Mutating a minibinder against a ubiquinol-cytochrome C chaperone

The binder covers a helical surface of the ubiquinol-cytochrome C chaperone from Sphingomonadaceae. This surface combines a hydrophobic patch, a cluster of acidic side chains and a stretch where glycines leave the backbone accessible. The binder has 68 residues and meets it mainly through two helices.

Target sequence: MQFLKTLFGFGPDPREELVPLYSAIVRVAREPVWYAGMGVPDTIDGRFDMVAAILSLALVRIEAEGDAGRAPGSYLTEVFIDDMEGQIRQIGIGDVIVGKHLGKMVAAMGGRLAAYRAAIGDPAALEEALLRNLWRGEPGPEAKPALVAERLRGIATQMSVVPFGELLGGRLA

Starting binder sequence: DEEEKEYASFQMYNFLAAVIRKVERLKKKGYKLSEESKKEIIELLEKNLGSYGDKEELREWIEIVESV

This is the structural model for those sequences.
Amino acid sequence: MQFLKTLFGFGPDPREELVPLYSAIVRVAREPVWYAGMGVPDTIDGRFDMVAAILSLALVRIEAEGDAGRAPGSYLTEVFIDDMEGQIRQIGIGDVIVGKHLGKMVAAMGGRLAAYRAAIGDPAALEEALLRNLWRGEPGPEAKPALVAERLRGIATQMSVVPFGELLGGRLA
Amino acid sequence: DEEEKEYASFQMYNFLAAVIRKVERLKKKGYKLSEESKKEIIELLEKNLGSYGDKEELREWIEIVESV
């Protein structure tokens, strides 16, 4: 949550309006059921990959609002990119670690968001995307990609019936 | 199809724009990008904007990345 404190330090920042939604996304991504019940890797990388997966559902929901979703989608994405820098800084100390890892991380996360957007309507495609991106092609024996896909699609369905203003306030269901 | 993915996805455009704004903020703070990071970001820009998007915008964004 380091970046949230930074955002609040600059007065009225339109990205502040998306902090409740981003926080809700992180809370869902941290639910134990993904890891203990479905075999998502319980690692720093796996936890951030889950944030990306839940974020992709929210971005699809925001996109469905048309023009009204453009600014919120842009600000939510910026909050995510700032959190990504925080993720990178946990690897090592100083500005060099950010400059060394940023390209790899943005390429990976951009690819994940695109893959999930393309796959969300097709359960088999979503399973394939999860194996490739969430398990990074190395599912363990406890991996349950069909259950993860089923739950993600359920969350997407729940988001689709939440009024847009309440969604932006952090209500996902 | 592939063009539809590049063209119709405001999500991807927003993501790339956010990355460029982040790179600009890092430059202002004196950060350097490794050559590998530059390559990775430029490849992402080319893959997602190269065949459809505003070619002048793509060129400008690549120049920003290369300047860091």
């Amino acid at each position: 949550m380091q970046f949230l404190k930074t955002l609040f330090g600059f007065g009225p920042d339109p990205r502040e309006e998306l902090v409740p939604l981003y926080s809700a996304i992180v809370r869902v991504a941290r639910e134990p059921v993904w890891y203990a019940g479905m075999g998502v890797p319980d690692t720093i990388d796996g936890r951030f990959d889950m944030v990306a997966a839940i974020l992709s559902l929210a971005l699809v929901r925001i996109e469905a609002e048309g023009d009204a979703g453009r600014a919120p989608g842009s600000y939510l994405t910026e909050v995510f990119i700032d959190d990504m820098e925080g993720q990178i800084r946990q690897i090592g100390i100083g500005d060099v670690i950010v400059g060394k890892h940023l390209g790899k991380m943005v390429a990976a996360m951009g690819g994940r968001l695109a893959a999930y957007r393309a796959a969300i309507g097709d359960p088999a495609a979503l399973e394939e995307a999860l194996l490739r991106n969430l398990w990074r092609g190395e599912p363990g024996p406890e991996a349950k990609p069909a259950l993860v896909a089923e739950r993600l699609r359920g969350i997407a369905t729940q988001m689709s019936v939440v009024p847009f203003g309440e969604l932006l306030g952090g209500r996902l269901a | 199809d592939e063009e539809e993915k590049e063209y119709a996805s405001f999500q991807m455009y927003n993501f790339l724009a956010a990355v460029i704004r982040k790179v600009e903020r890092l430059k202002k703070k004196g950060y350097k990008l490794s050559e590998e990071s530059k390559k990775e970001i430029i490849e992402l820009l080319e893959k997602n904007l190269g065949s459809y998007g505003d070619k002048e915008e793509l060129r400008e964004w690549i120049e920003i990345v290369e300047s860091v």

All structures and outcomes described here are computed, and none is measured. Each variant is built on the best design so far, called the working design, and is compared with it.

1. Against the starting design, F10P+Q11S likely wins on binding. At the start of binder helix 1, F10 lies against target R70, whereas P10 meets E63. Binder Q11 touches target L59 and R117 and hydrogen-bonds to E63. The shorter S11 sits against L59, E63 and L113, and bonds to E63 through both side chain and backbone. Binder S9 and M12 pick up target R117 and A114 respectively, while some contacts farther along are lost. Proline suits a helix's first turn, and free backbone amides there suit a nearby carboxylate. This may explain the gain, though neither mutation is tested alone. Both enter the working design.

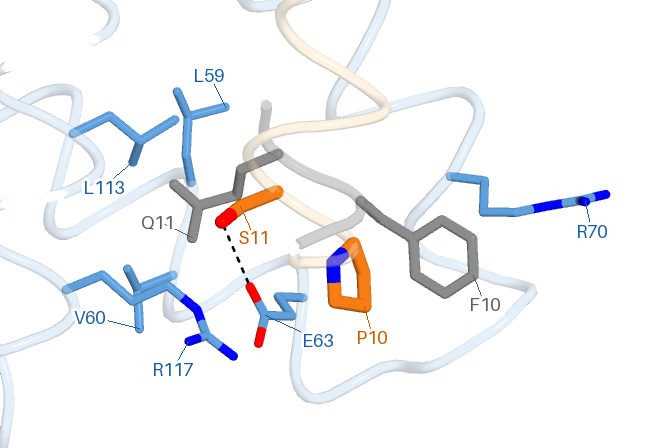
F10P+Q11S near target L59, E63, R70, L113 and R117, with old side chains in gray, new ones in orange and target residues in blue. Only one of the repeated predictions is pictured each time, with dashes for its possible hydrogen bonds; the text goes by what most predictions agree on, which may be fewer bonds.

2. The binder bearing A8P is predicted to perform like the working design. This loop position has no lasting contact with the target as either alanine or proline. A new contact elsewhere, between binder S34 and target K100, brings no evident benefit, and A8 stays.

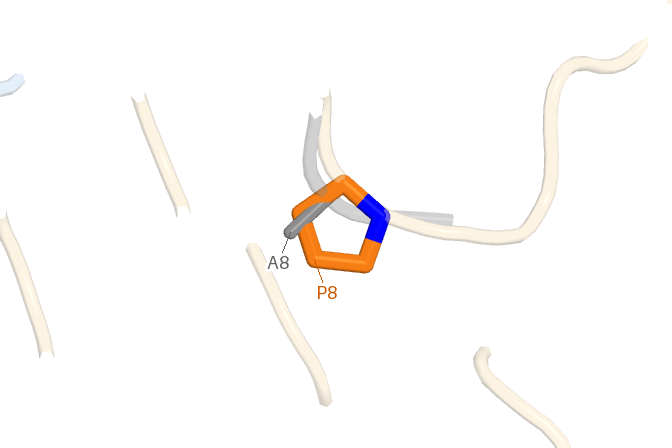
A8P, with no target residue close enough to be drawn.

3. Under N14W+L44Y, predicted affinity for the target goes down. In helix 1, N14 touches target R70, while W14 spreads across I62, E63, G69, R70, G73 and S74. In helix 2, Y44 keeps the leucine's contacts with target V106 and A107 and adds hydrogen bonds to the backbone of G110 and G111. However, binder M12 loses target A114, binder F15 loses L113, and binder S34 loses a hydrogen bond to G99. The large rings may disturb the seating of other residues, though the blame cannot be assigned to either one. The pair is dropped.

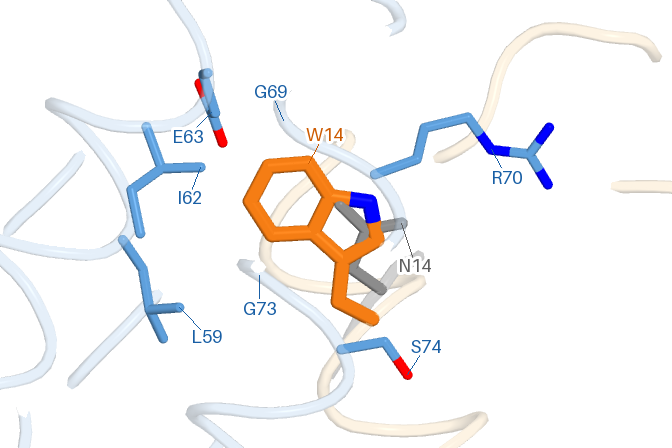
N14W with target I62, E63, G69, R70, G73 and S74.

4. Relative to the working design, K22Y is expected to give an equivalent binder. K22, in helix 1, touches target I81 and forms salt bridges with D82 and E85. Tyrosine keeps I81, reaches L102 and hydrogen-bonds to E85. These additions plausibly offset the lost charge pairs. K22 is retained.

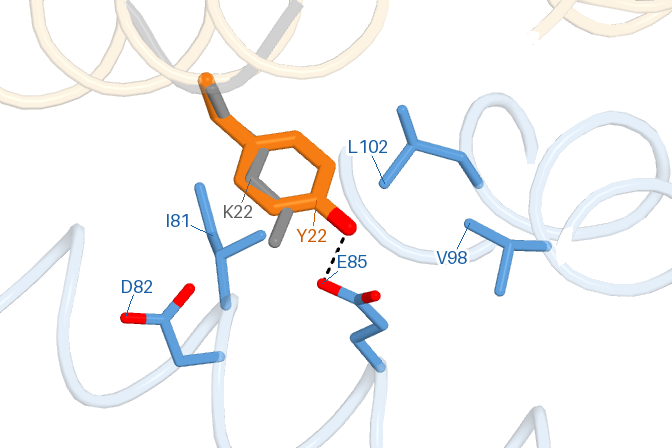
K22Y with target I81, D82, E85 and L102.

5. Against the working design, Y31K+L49P likely ties on binding. Both positions lie in binder loops. Y31 hydrogen-bonds to target R89 and rests against D95, whereas K31 finds no stable partner. Position 49 has none before or after. The tyrosine's contacts therefore seem dispensable, and neither mutation is carried forward.

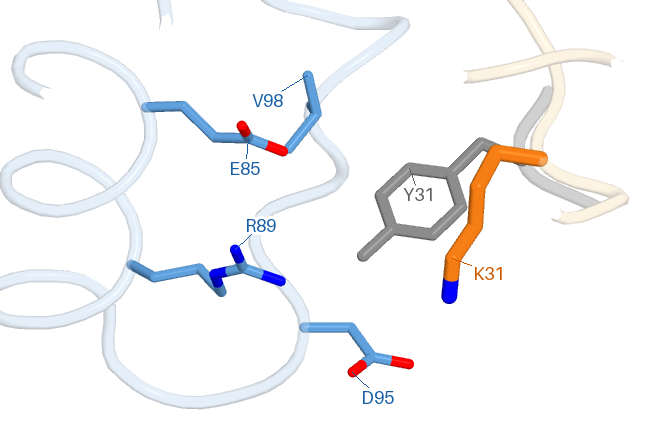
Y31K with target E85, R89, D95 and V98.

6. The binder bearing A18G is predicted to outperform the working design. In helix 1, the alanine methyl sits against target S74 and T77, while glycine only grazes these residues and E78. Along the same helix, binder N14 gains target G73, binder F15 gains L59 and binder R21 gains Y75, although binder K22, Y31 and S34 give up contacts. Glycine usually costs helix stability, but removing the methyl may let this helix settle more snugly on the target. A18G joins the working design.

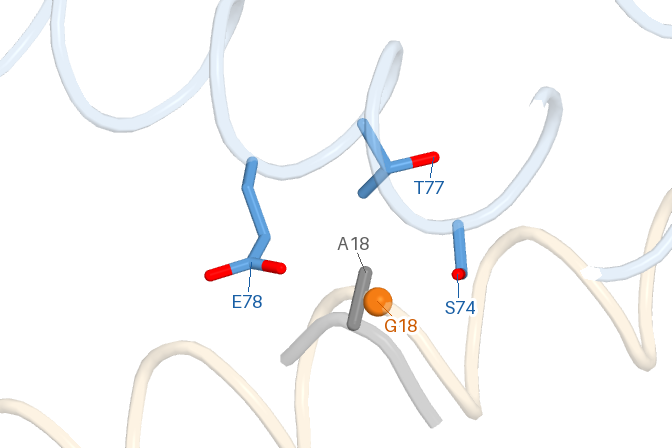
A18G with target S74, T77 and E78.

7. Under E40L, computed affinity holds steady. E40, in helix 2, lies against target G103 and K104 and hydrogen-bonds to the K104 backbone. Leucine covers the same residues without that bond, suggesting that the bond adds little or that nonpolar contact compensates. E40 stays.

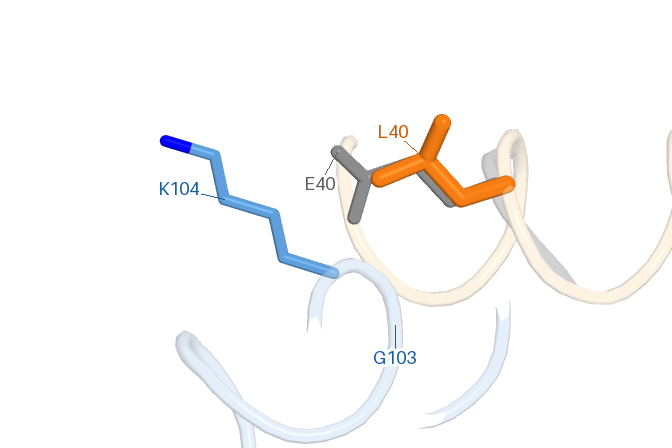
E40L with target G103 and K104.

8. Y13F makes a binder that is modelled as equivalent to the working design. In helix 1, Y13 only brushes target R70, and phenylalanine leans on it more fully. Binder E6, Y7 and R25 also gain contacts, with target A118, A114 and E78 respectively. These additions yield no clear advantage, and the mutation is set aside.

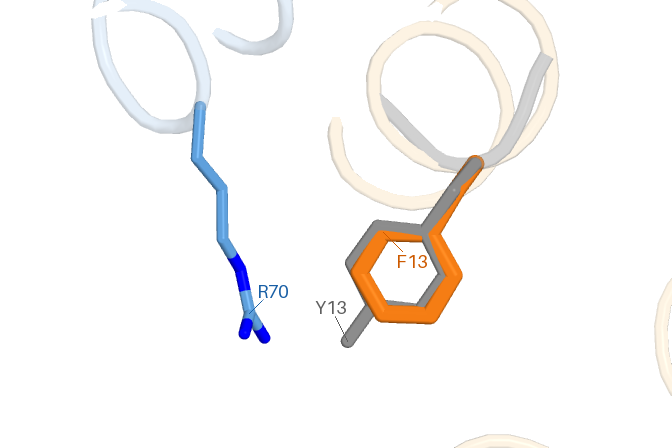
Y13F with target R70.

9. Against the working design, S37H likely loses on binding. From helix 2, the small S37 hydrogen-bonds to the target backbone at G99, K100 and G103. Histidine keeps the bonds to G99 and K100 but merely touches G103, and binder I41 loses contact with target L102. The ring is probably too bulky for such a close approach to the backbone. S37 is retained.

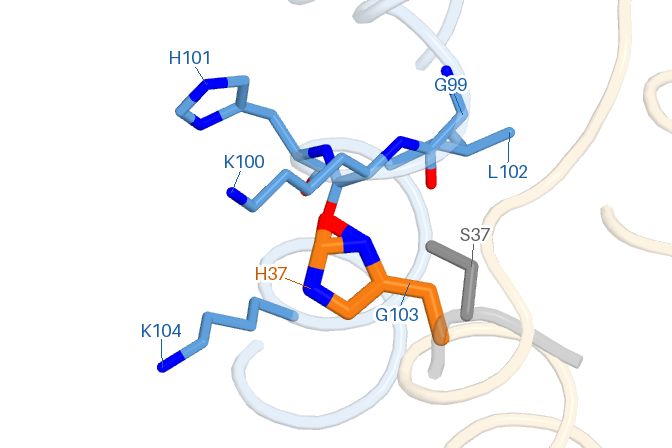
S37H with the target stretch from G99 to K104.

10. The binder bearing A17E is expected to perform like the working design. A17, in helix 1, scarcely reaches target S74. Glutamate makes fuller contact and forms a salt bridge with target R70, but binder L33 and I41 lose target G99 and L102 respectively. The changes may cancel, or the bridge may be worth little in competition with water. A17 stays.

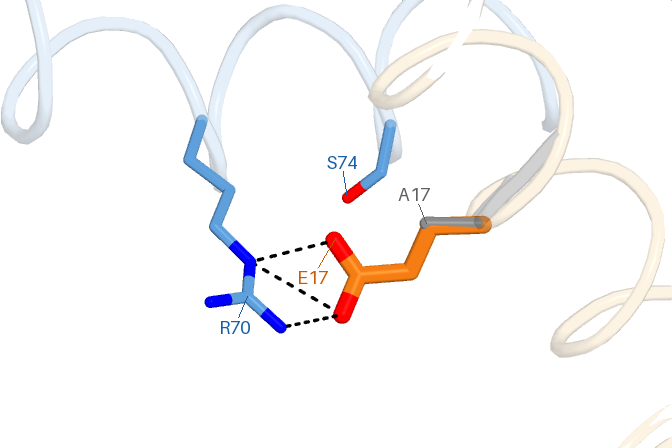
A17E with target R70 and S74.

11. Under Y31E, predicted affinity is about unchanged. This loop residue gives up its hydrogen bond to target R89 and places a negative charge near target E85. Together with variant 5, this suggests that position 31 contributes little and tolerates either charge. The working design keeps Y31.

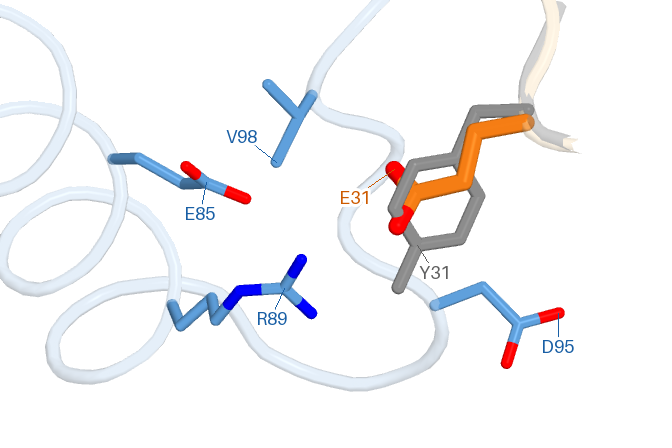
Y31E with target E85, R89, D95 and V98.

12. Relative to the working design, L26F+E40Q yields an equivalent binder in the prediction. L26, in helix 1, only skims target E85 and L102, while phenylalanine rests on V98 and G99. Q40 preserves the glutamate's contacts, including the bond to the target K104 backbone, so the charge seems unnecessary. Binder S34 regains a hydrogen bond to target G99, while binder L33 and I41 lose contacts. Neither mutation is kept.

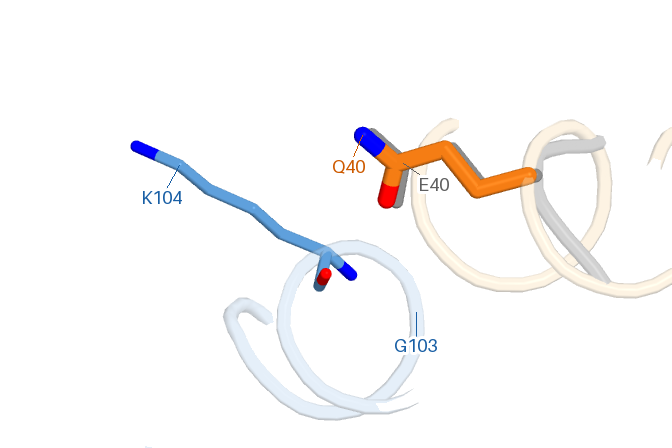
E40Q with target G103 and K104.

13. Against the working design, Y52E likely wins on binding. Neither tyrosine nor glutamate at this loop position makes a persistent contact with the target, so the contacts do not explain the result. An effect on the binder's own fold or overall charge is possible, but remains conjecture. Y52E is carried forward.

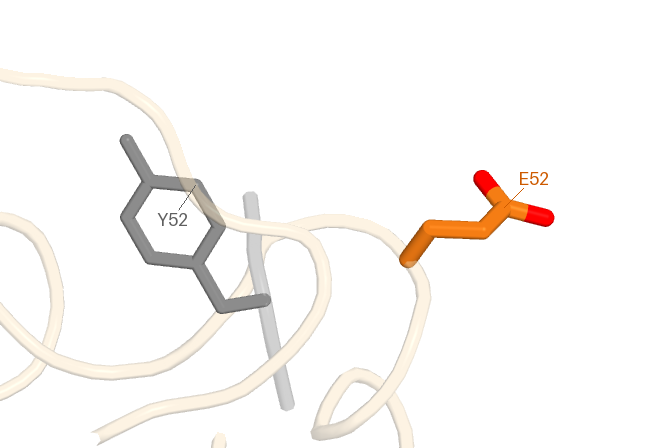
Y52E, with the old binder laid onto the new pose and no target residue close enough to be drawn.

14. The binder bearing L26M+E40L is predicted to match the working design. M26 remains at the fringe, trading faint contact with target E85 and L102 for faint contact with G99 and L102. L40 again covers target G103 and K104 without the backbone hydrogen bond. Both positions appear tolerant, and the pair is not adopted.

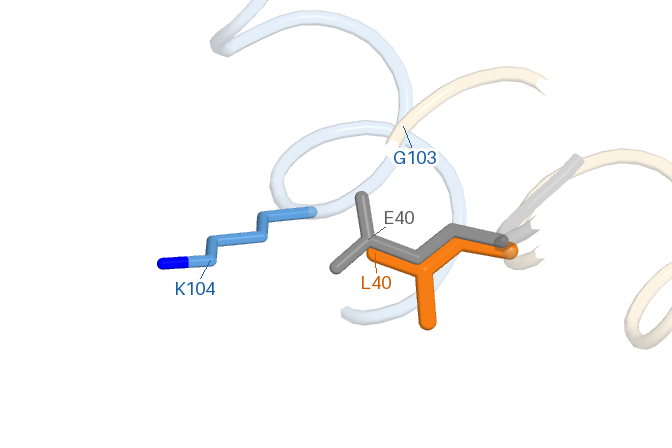
E40L beside target G103 and K104.

15. Under Y13F, now in a binder carrying E52, modelled affinity holds steady. As in variant 8, removing the hydroxyl turns a glancing contact with target R70 into a firmer one, with no evident benefit. Y13 stays.

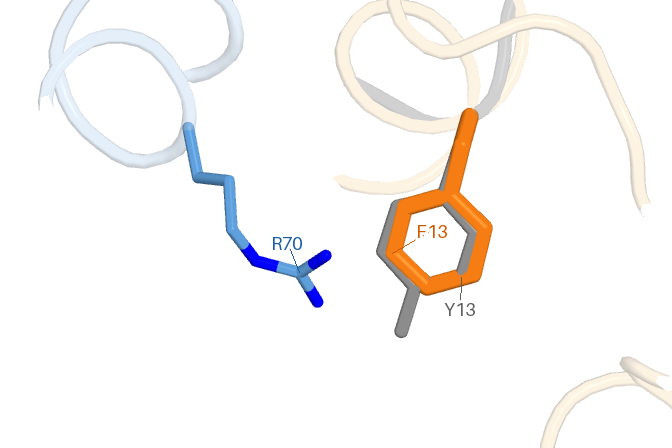
Y13F beside target R70.

The best design overall comes from variant 13 and carries F10P+Q11S+A18G+Y52E. It is predicted to bind far better than the starting design, and its interface is modelled with confidence.

Final binder sequence: DEEEKEYASPSMYNFLAGVIRKVERLKKKGYKLSEESKKEIIELLEKNLGSEGDKEELREWIEIVESV

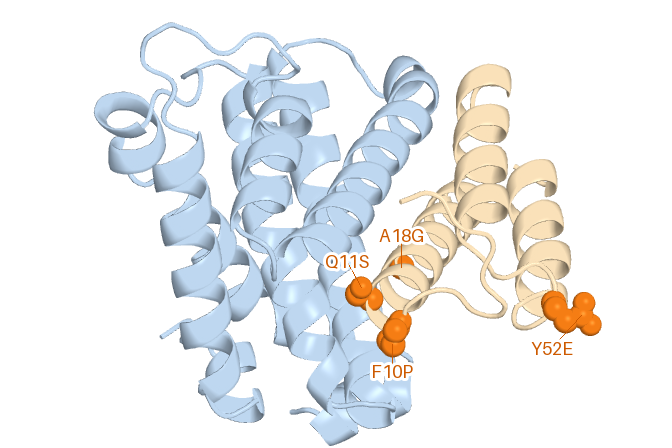
The final complex, with the target in pale blue, the binder in pale orange and the side chains that differ from the start as orange spheres.

The predictions favor a binder that fits closely to this target through small side chains. At the start of helix 1, they favor P10 and S11 as a pair, with serine bonding to target E63. They prefer glycine to alanine at binder position 18, opposite target S74 and T77, and serine to histidine at position 37, against the target backbone from G99 to G103. Away from the interface, they prefer glutamate to tyrosine at position 52, for no clear reason.

In the modelled interface, the binder's hydrophobic M12, F15, V19, I41 and L44 cover the target patch that includes L102, V106, G110 and L113. Its basic R21, K22 and R25 face the target's acidic E78, D82 and E85. Most of these roles rest on the structure alone, and tyrosine serves about as well at position 22. Binder positions 8, 13, 17, 26, 31, 40 and 49 accept the mutations tried without clear gain. The predictions argue against added bulk where the fit is already close, as in S37H or the pair N14W+L44Y, even when the larger side chains touch more of the target.